Interviewer: What surface does the binder cover?

Designer: The target is a CopY family transcriptional regulator from bacteria. Our 64-residue minibinder lays two helices across a helical face of it, reaching the neighbouring strands and loops.

Interviewer: The target sequence is: MSKSAKFEGYGKLLGSLEQDIMELLWNKGEASGREVHANIASSRQVALTTVLTVLERLAKKGLVRKTKGESVFLFRPGYTRDEFARAVSQDVFKGIMDISSSGICASFVDALADADPDELERLSALIDSKKRELQEKEGK

The starting binder is: SRLEREYEGIAMYYQNTVSEIFDKIDDGRENGGSEEYIQALKQALADFAASSEKIYQAYEAALS

The predicted pose of the binder on its target:
Amino acid sequence: MSKSAKFEGYGKLLGSLEQDIMELLWNKGEASGREVHANIASSRQVALTTVLTVLERLAKKGLVRKTKGESVFLFRPGYTRDEFARAVSQDVFKGIMDISSSGICASFVDALADADPDELERLSALIDSKKRELQEKEGK
Amino acid sequence: SRLEREYEGIAMYYQNTVSEIFDKIDDGRENGGSEEYIQALKQALADFAASSEKIYQAYEAALS
């Protein structure tokens, strides 16, 4: 197992184009920049150079892995969808803890529920999972 | 096809160049590079992207 891969962009939410690219790569497994652009261009106006530039930035952040194919660079996710979701969820919890006020935390949760109910549900599921894990360990 | 290989080769060159520019921007930020220097790198990237896009549009037309 290689230990050299590092996730440098943890806790940072993806922009719309970055998210579309990551979803494409999670579904396809591996693609060239041209293939990514062709797929994205079917549903949004975007230049090839914009897609290539974003792919290079994602690779520098460790969110994708760039490899040299026979005559083209190939890109694949650096992390699975679940690994990425866990990292984001952990950073959300850290942000809540840093606020420290219960009123501010409640306002953050309300804003999240309004903006992205699916993310709130994922947070709830993570809390439930961690609560079960802690109960097993706390069994003395 | 030959045109597709040329297209991919130019795309690979573009990506290598962008990676180098990103490295220089990061280096400038970490090592006290001036804001003028960093902005010049960003402008060079923008100019390179614009020029490269014209080339890619020509290849797209030829391949269609």

How much of this is measured?

Designer: None: the structures and effects are all computed predictions, and real binding may differ. Each round mutates the best design so far, the template, and is compared with it.

Interviewer: What do the binder mutations E4R and L63H together do to predicted affinity?

Designer: They lower it. E4 in the first helix and L63 in the second only graze the target's R34, and the variant has no reliable pose. Arginine at position 4 may repel R34, but this round cannot separate the two mutations.

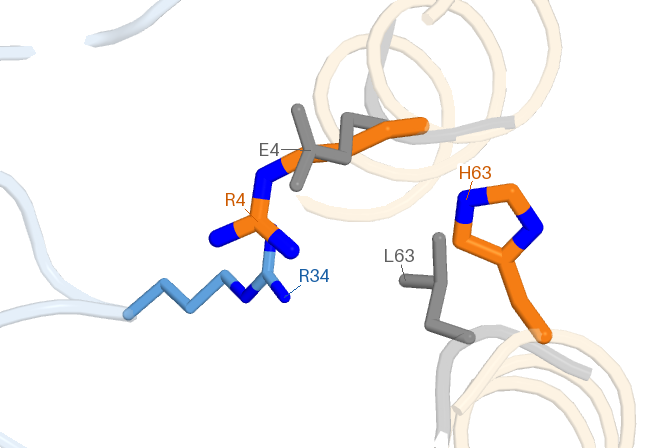
E4R and L63H are overlaid on the template's pose near target R34, with old side chains gray, new ones orange and target residues blue. Here and below, any dashes link polar atoms that lie close in one sampled model; a bond that most other predictions lack is treated as absent in the text.

Interviewer: Judge Y56I: does predicted binding drop?

Designer: Yes, it drops. Y56, in the second helix, rests against target L48 and T49. The variant cannot be placed with confidence, and I infer that the shorter, branched isoleucine covers that patch less well than a ring.

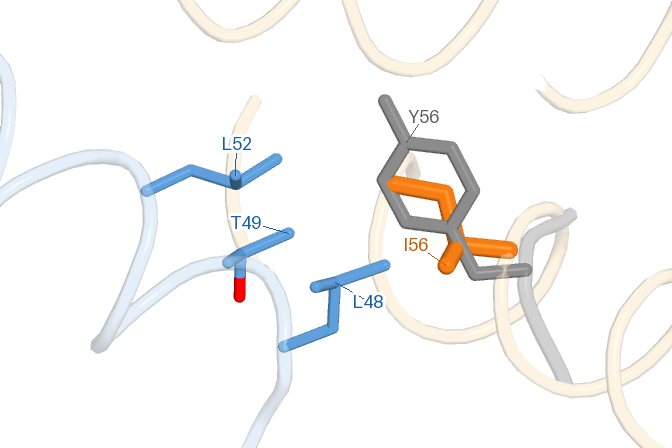
Y56I is overlaid on the template's pose beside target L48, T49 and L52.

Interviewer: Is it true that Q15R would leave binding unaffected?

Designer: No, binding is expected to fall. Q15, in the first helix, nestles among target L52, E56, F73 and F75 and hydrogen-bonds to E56. Arginine could in principle pair with that glutamate, but no convincing complex emerges, perhaps because it is too long for the space.

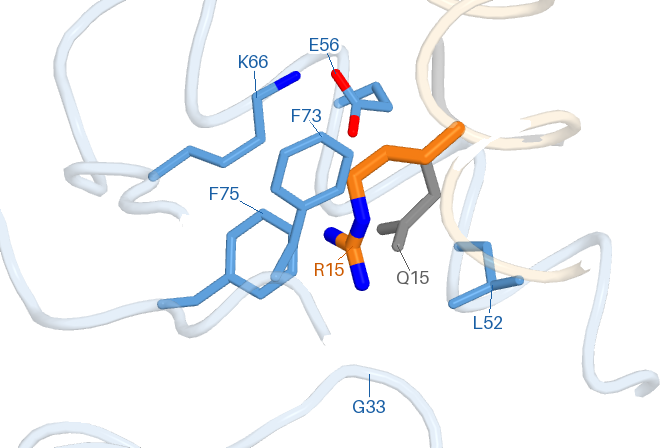
Q15R is overlaid on the template's pose among target L52, E56, F73 and F75.

Interviewer: How does D26P fare against the template?

Designer: Worse, in the prediction. The binder's D26 forms a salt bridge with target K60, and the variant's placement is uncertain. Proline removes the charge and lacks the backbone hydrogen a helix needs, so it may also distort the first helix.

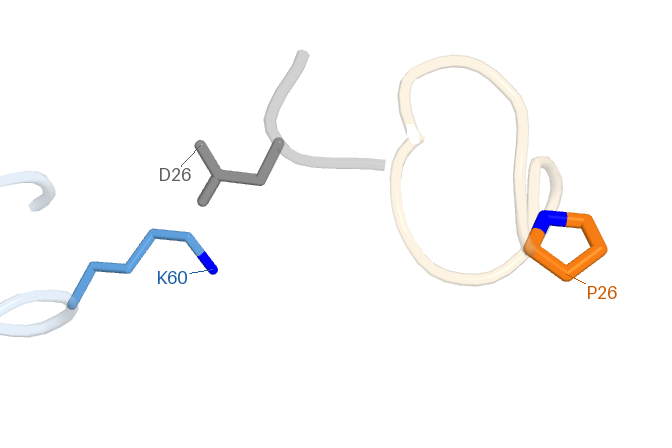
D26P is overlaid on the template's pose near target K60.

Interviewer: How would you describe the impact of D23Y?

Designer: Most likely negative, as modelled. D23, a turn earlier on that helix, also pairs with target K60. Tyrosine is bulky and neutral, so losing the attraction could explain why no dependable pose appears.

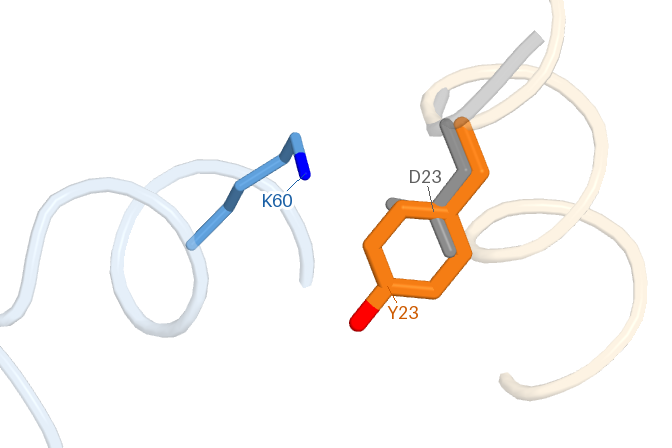
D23Y is overlaid on the template's pose beside target K60.

Interviewer: What do D26S and E53T together do to affinity?

Designer: They lower the predicted affinity. Serine cannot keep D26's salt bridge to target K60. In the second helix, E53 touches target A47 and hydrogen-bonds to both the backbone and side chain of T49, which threonine may be too short to reach. The new contacts are unclear, and either mutation could be responsible.

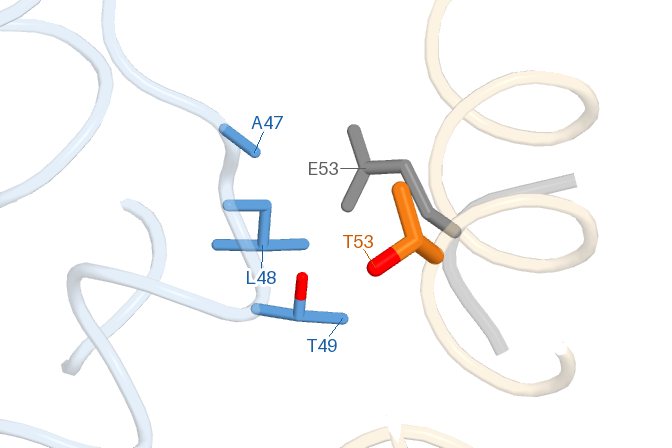
E53T is overlaid on the template's pose by target A47, L48 and T49.

Interviewer: Judge A49L: does binding rise, fall or hold?

Designer: It is predicted to fall. A49, in the second helix, just brushes target T49. Leucine may crowd a spot that suits a small side chain, although without a trustworthy pose that remains a guess.

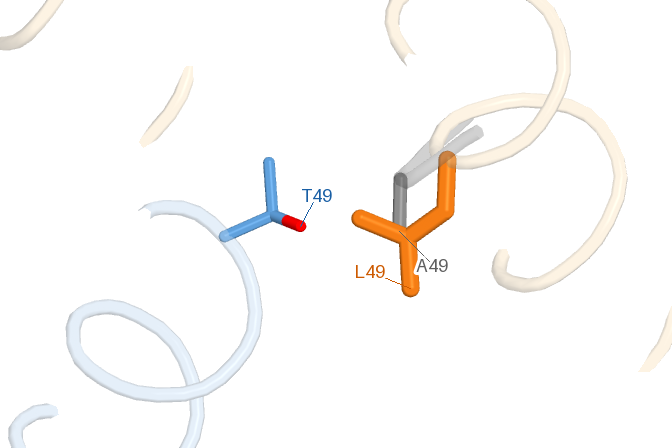
A49L is overlaid on the template's pose next to target T49.

Interviewer: Would E8L leave binding unaffected?

Designer: No, modelled binding drops. E8, in the first helix, lies against target R34 and V72 and makes a salt bridge with the arginine. The variant finds no settled position. Leucine might suit the valine, but it offers the charged R34 no polar partner.

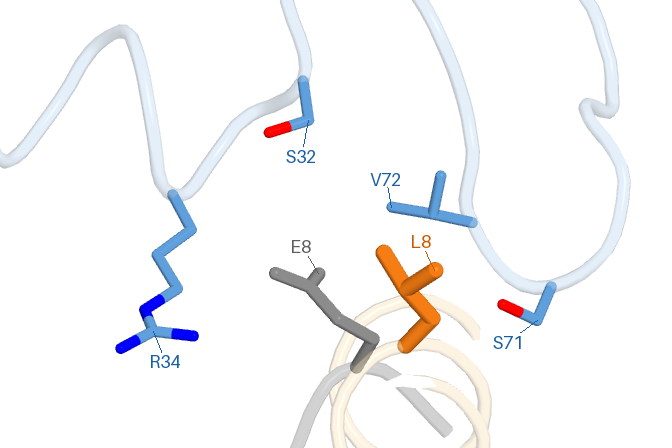
E8L is overlaid on the template's pose near target S32, R34, S71 and V72.

Interviewer: How does E4A fare?

Designer: It is predicted to fare worse. The binder's E4 has only a glancing contact with target R34, and the variant docks uncertainly, so contacts explain little. Both replacements tried here remove a negative charge, which hints at a longer-range attraction to R34.

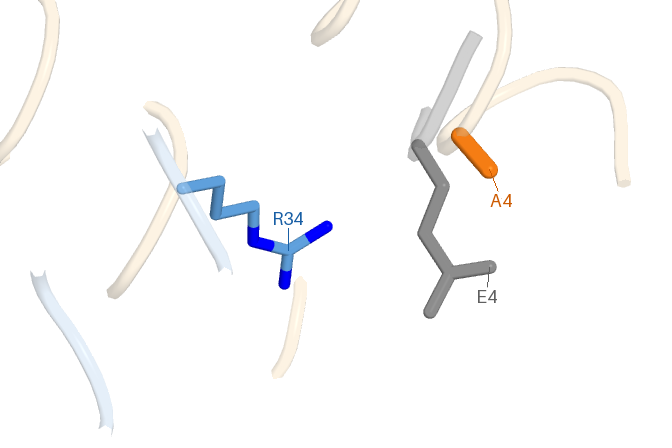
E4A is overlaid on the template's pose near target R34.

Interviewer: What is the impact of Y14I?

Designer: Probably negative, by the prediction. Y14, in the first helix, leans on target T49 and L52 and hydrogen-bonds to T53. Isoleucine has neither the broad ring nor the hydroxyl, a plausible reason why no clear binding mode emerges.

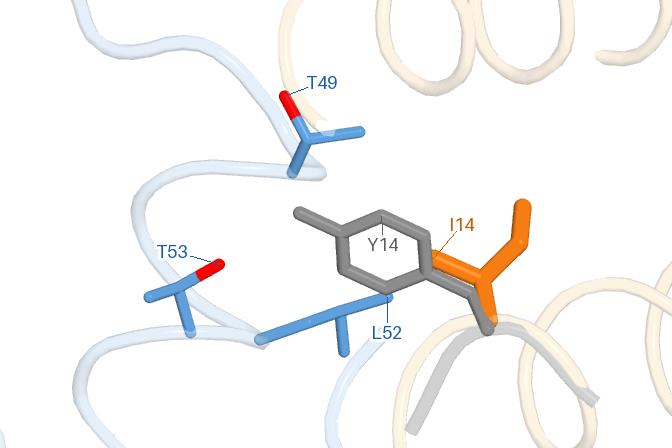
Y14I is overlaid on the template's pose against target T49, L52 and T53.

Interviewer: What does D23G do to affinity?

Designer: It lowers the computed affinity, so the starting design remains the template. Glycine gives up the salt bridge to target K60, may loosen the helix, and yields no reliable pose. With both a large and a tiny replacement faring worse, the missing charge is the likely common cause.

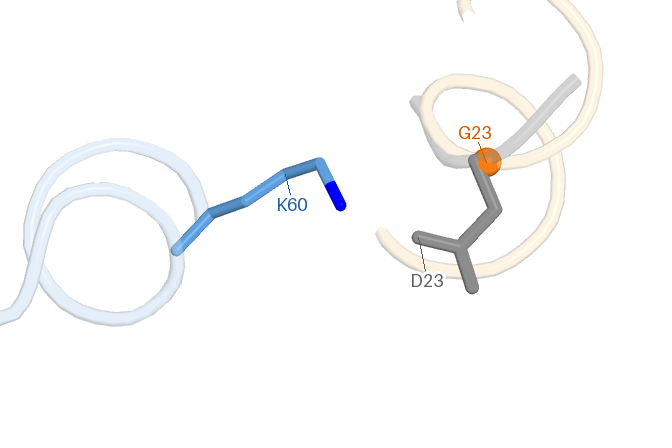
D23G is overlaid on the template's pose by target K60.

Interviewer: Judge E8N: does binding drop?

Designer: No, predicted binding climbs, and N8 joins the template. Asparagine stays against target V72 but gives up the packing and salt bridge with R34, so the contacts do not explain the gain. Set beside E8L, it suggests that this position prefers a compact polar side chain and needs no charge.

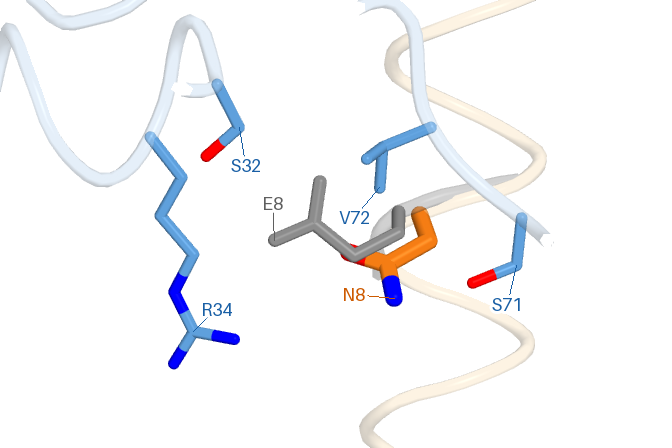
E8N is shown with target S32, R34, S71 and V72.

Interviewer: Is it true that Y56F with S64Q would leave binding unaffected?

Designer: No, binding is expected to rise, and both mutations are carried forward. F56 keeps the contacts with target L48 and T49 and adds L52, while position 64, at the binder's tip, has no lasting contact before or after. Elsewhere, the binder's N8 gains a hydrogen bond to target R34, and its Q15 loses touch with target F75. Shedding the hydroxyl may help the ring settle between the leucines, though neither mutation is tested alone.

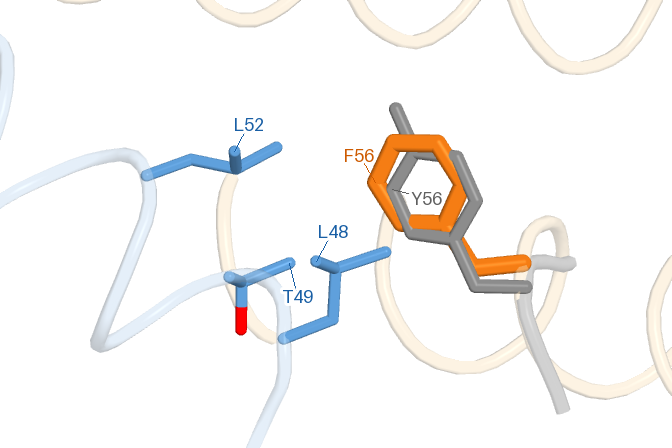
Y56F is shown against target L48, T49 and L52.

Interviewer: How does Y7D compare with that template?

Designer: It is predicted to fare far worse. Y7, in the first helix, covers target R34 and L48, and the variant has no credible pose. Aspartate might attract the arginine, but it probably cannot replace a ring's broad contact, and it brings a charge near a hydrophobic leucine.

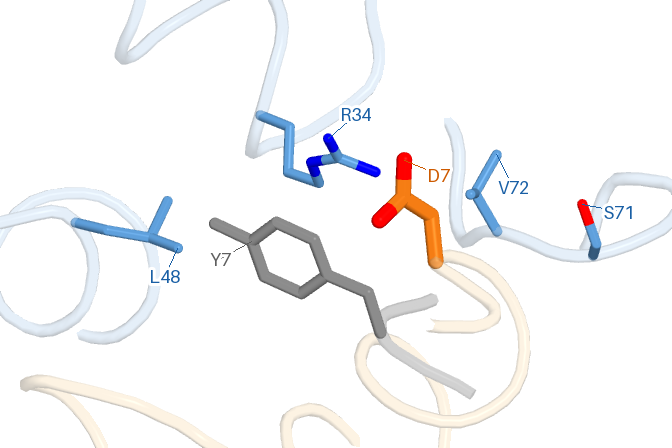
Y7D is overlaid on the template's pose near target R34, L48, S71 and V72.

Interviewer: How would you describe the impact of A11I?

Designer: Strongly positive in the prediction, and it enters the template. A11, in the first helix, scarcely reaches target L52, whereas isoleucine presses against both L52 and R34, apparently filling a gap with hydrophobic bulk. The binder's E60 also gains a salt bridge to R34, while its Y7 loses contact with target L48.

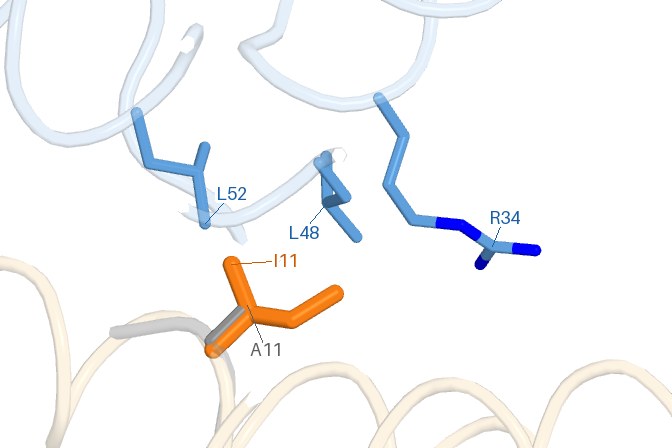
A11I is shown among target R34, L48 and L52.

Interviewer: What does F56S do to affinity?

Designer: It lowers predicted affinity sharply, so F56 stays. The ring spans target L48, T49 and L52, and with serine the binder cannot be placed reliably. A small polar side chain presumably leaves that patch uncovered. Together with Y56I, this points to a preference for an aromatic ring.

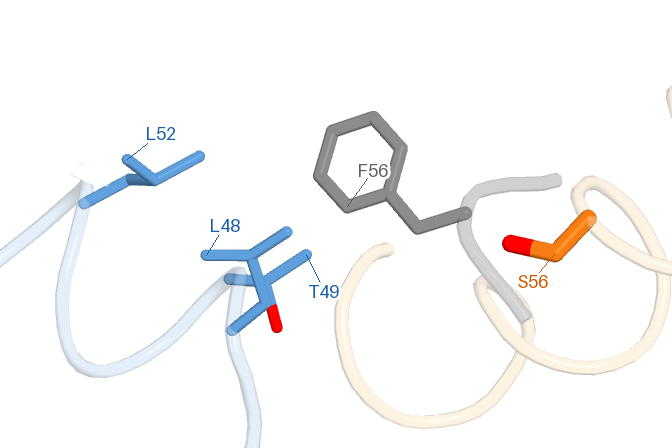
F56S is overlaid on the template's pose beside target L48, T49 and L52.

Interviewer: Which design ranks highest overall?

Designer: The one carrying E8N, A11I, Y56F and S64Q, which is predicted to bind far better than the start. Its sequence is: SRLEREYNGIIMYYQNTVSEIFDKIDDGRENGGSEEYIQALKQALADFAASSEKIFQAYEAALQ

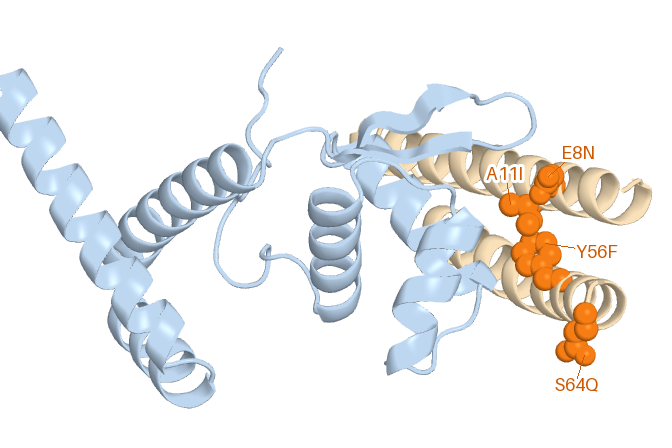
The whole final complex shows the target in pale blue and the binder in pale orange, with side chains that differ from the start as orange spheres.

Interviewer: So what does this target want from a binder?

Designer: The predictions favor a hydrophobic centre over target L48, T49 and L52, supplied by the binder's I11, Y14 and F56, with Y14 also hydrogen-bonding to target T53. Beside it, glutamine suits position 15 better than arginine, and the binder's E53 hydrogen-bonds to target T49. The binder's M12 and F22 add broad packing, though no round tests them.

Around that centre, they favor partners for the target's positive charges. In the final model, target R34 meets the binder's Y7 ring, the N8 amide and the acids E4 and E60. The binder's D23 pairs with target K60, and its D26 now pairs with target R57.

They disfavor trading the rings at binder positions 7, 14 and 56 for smaller side chains, removing the acids at 4 and 23, placing leucine at 8 or 49, and putting proline into the helix at 26.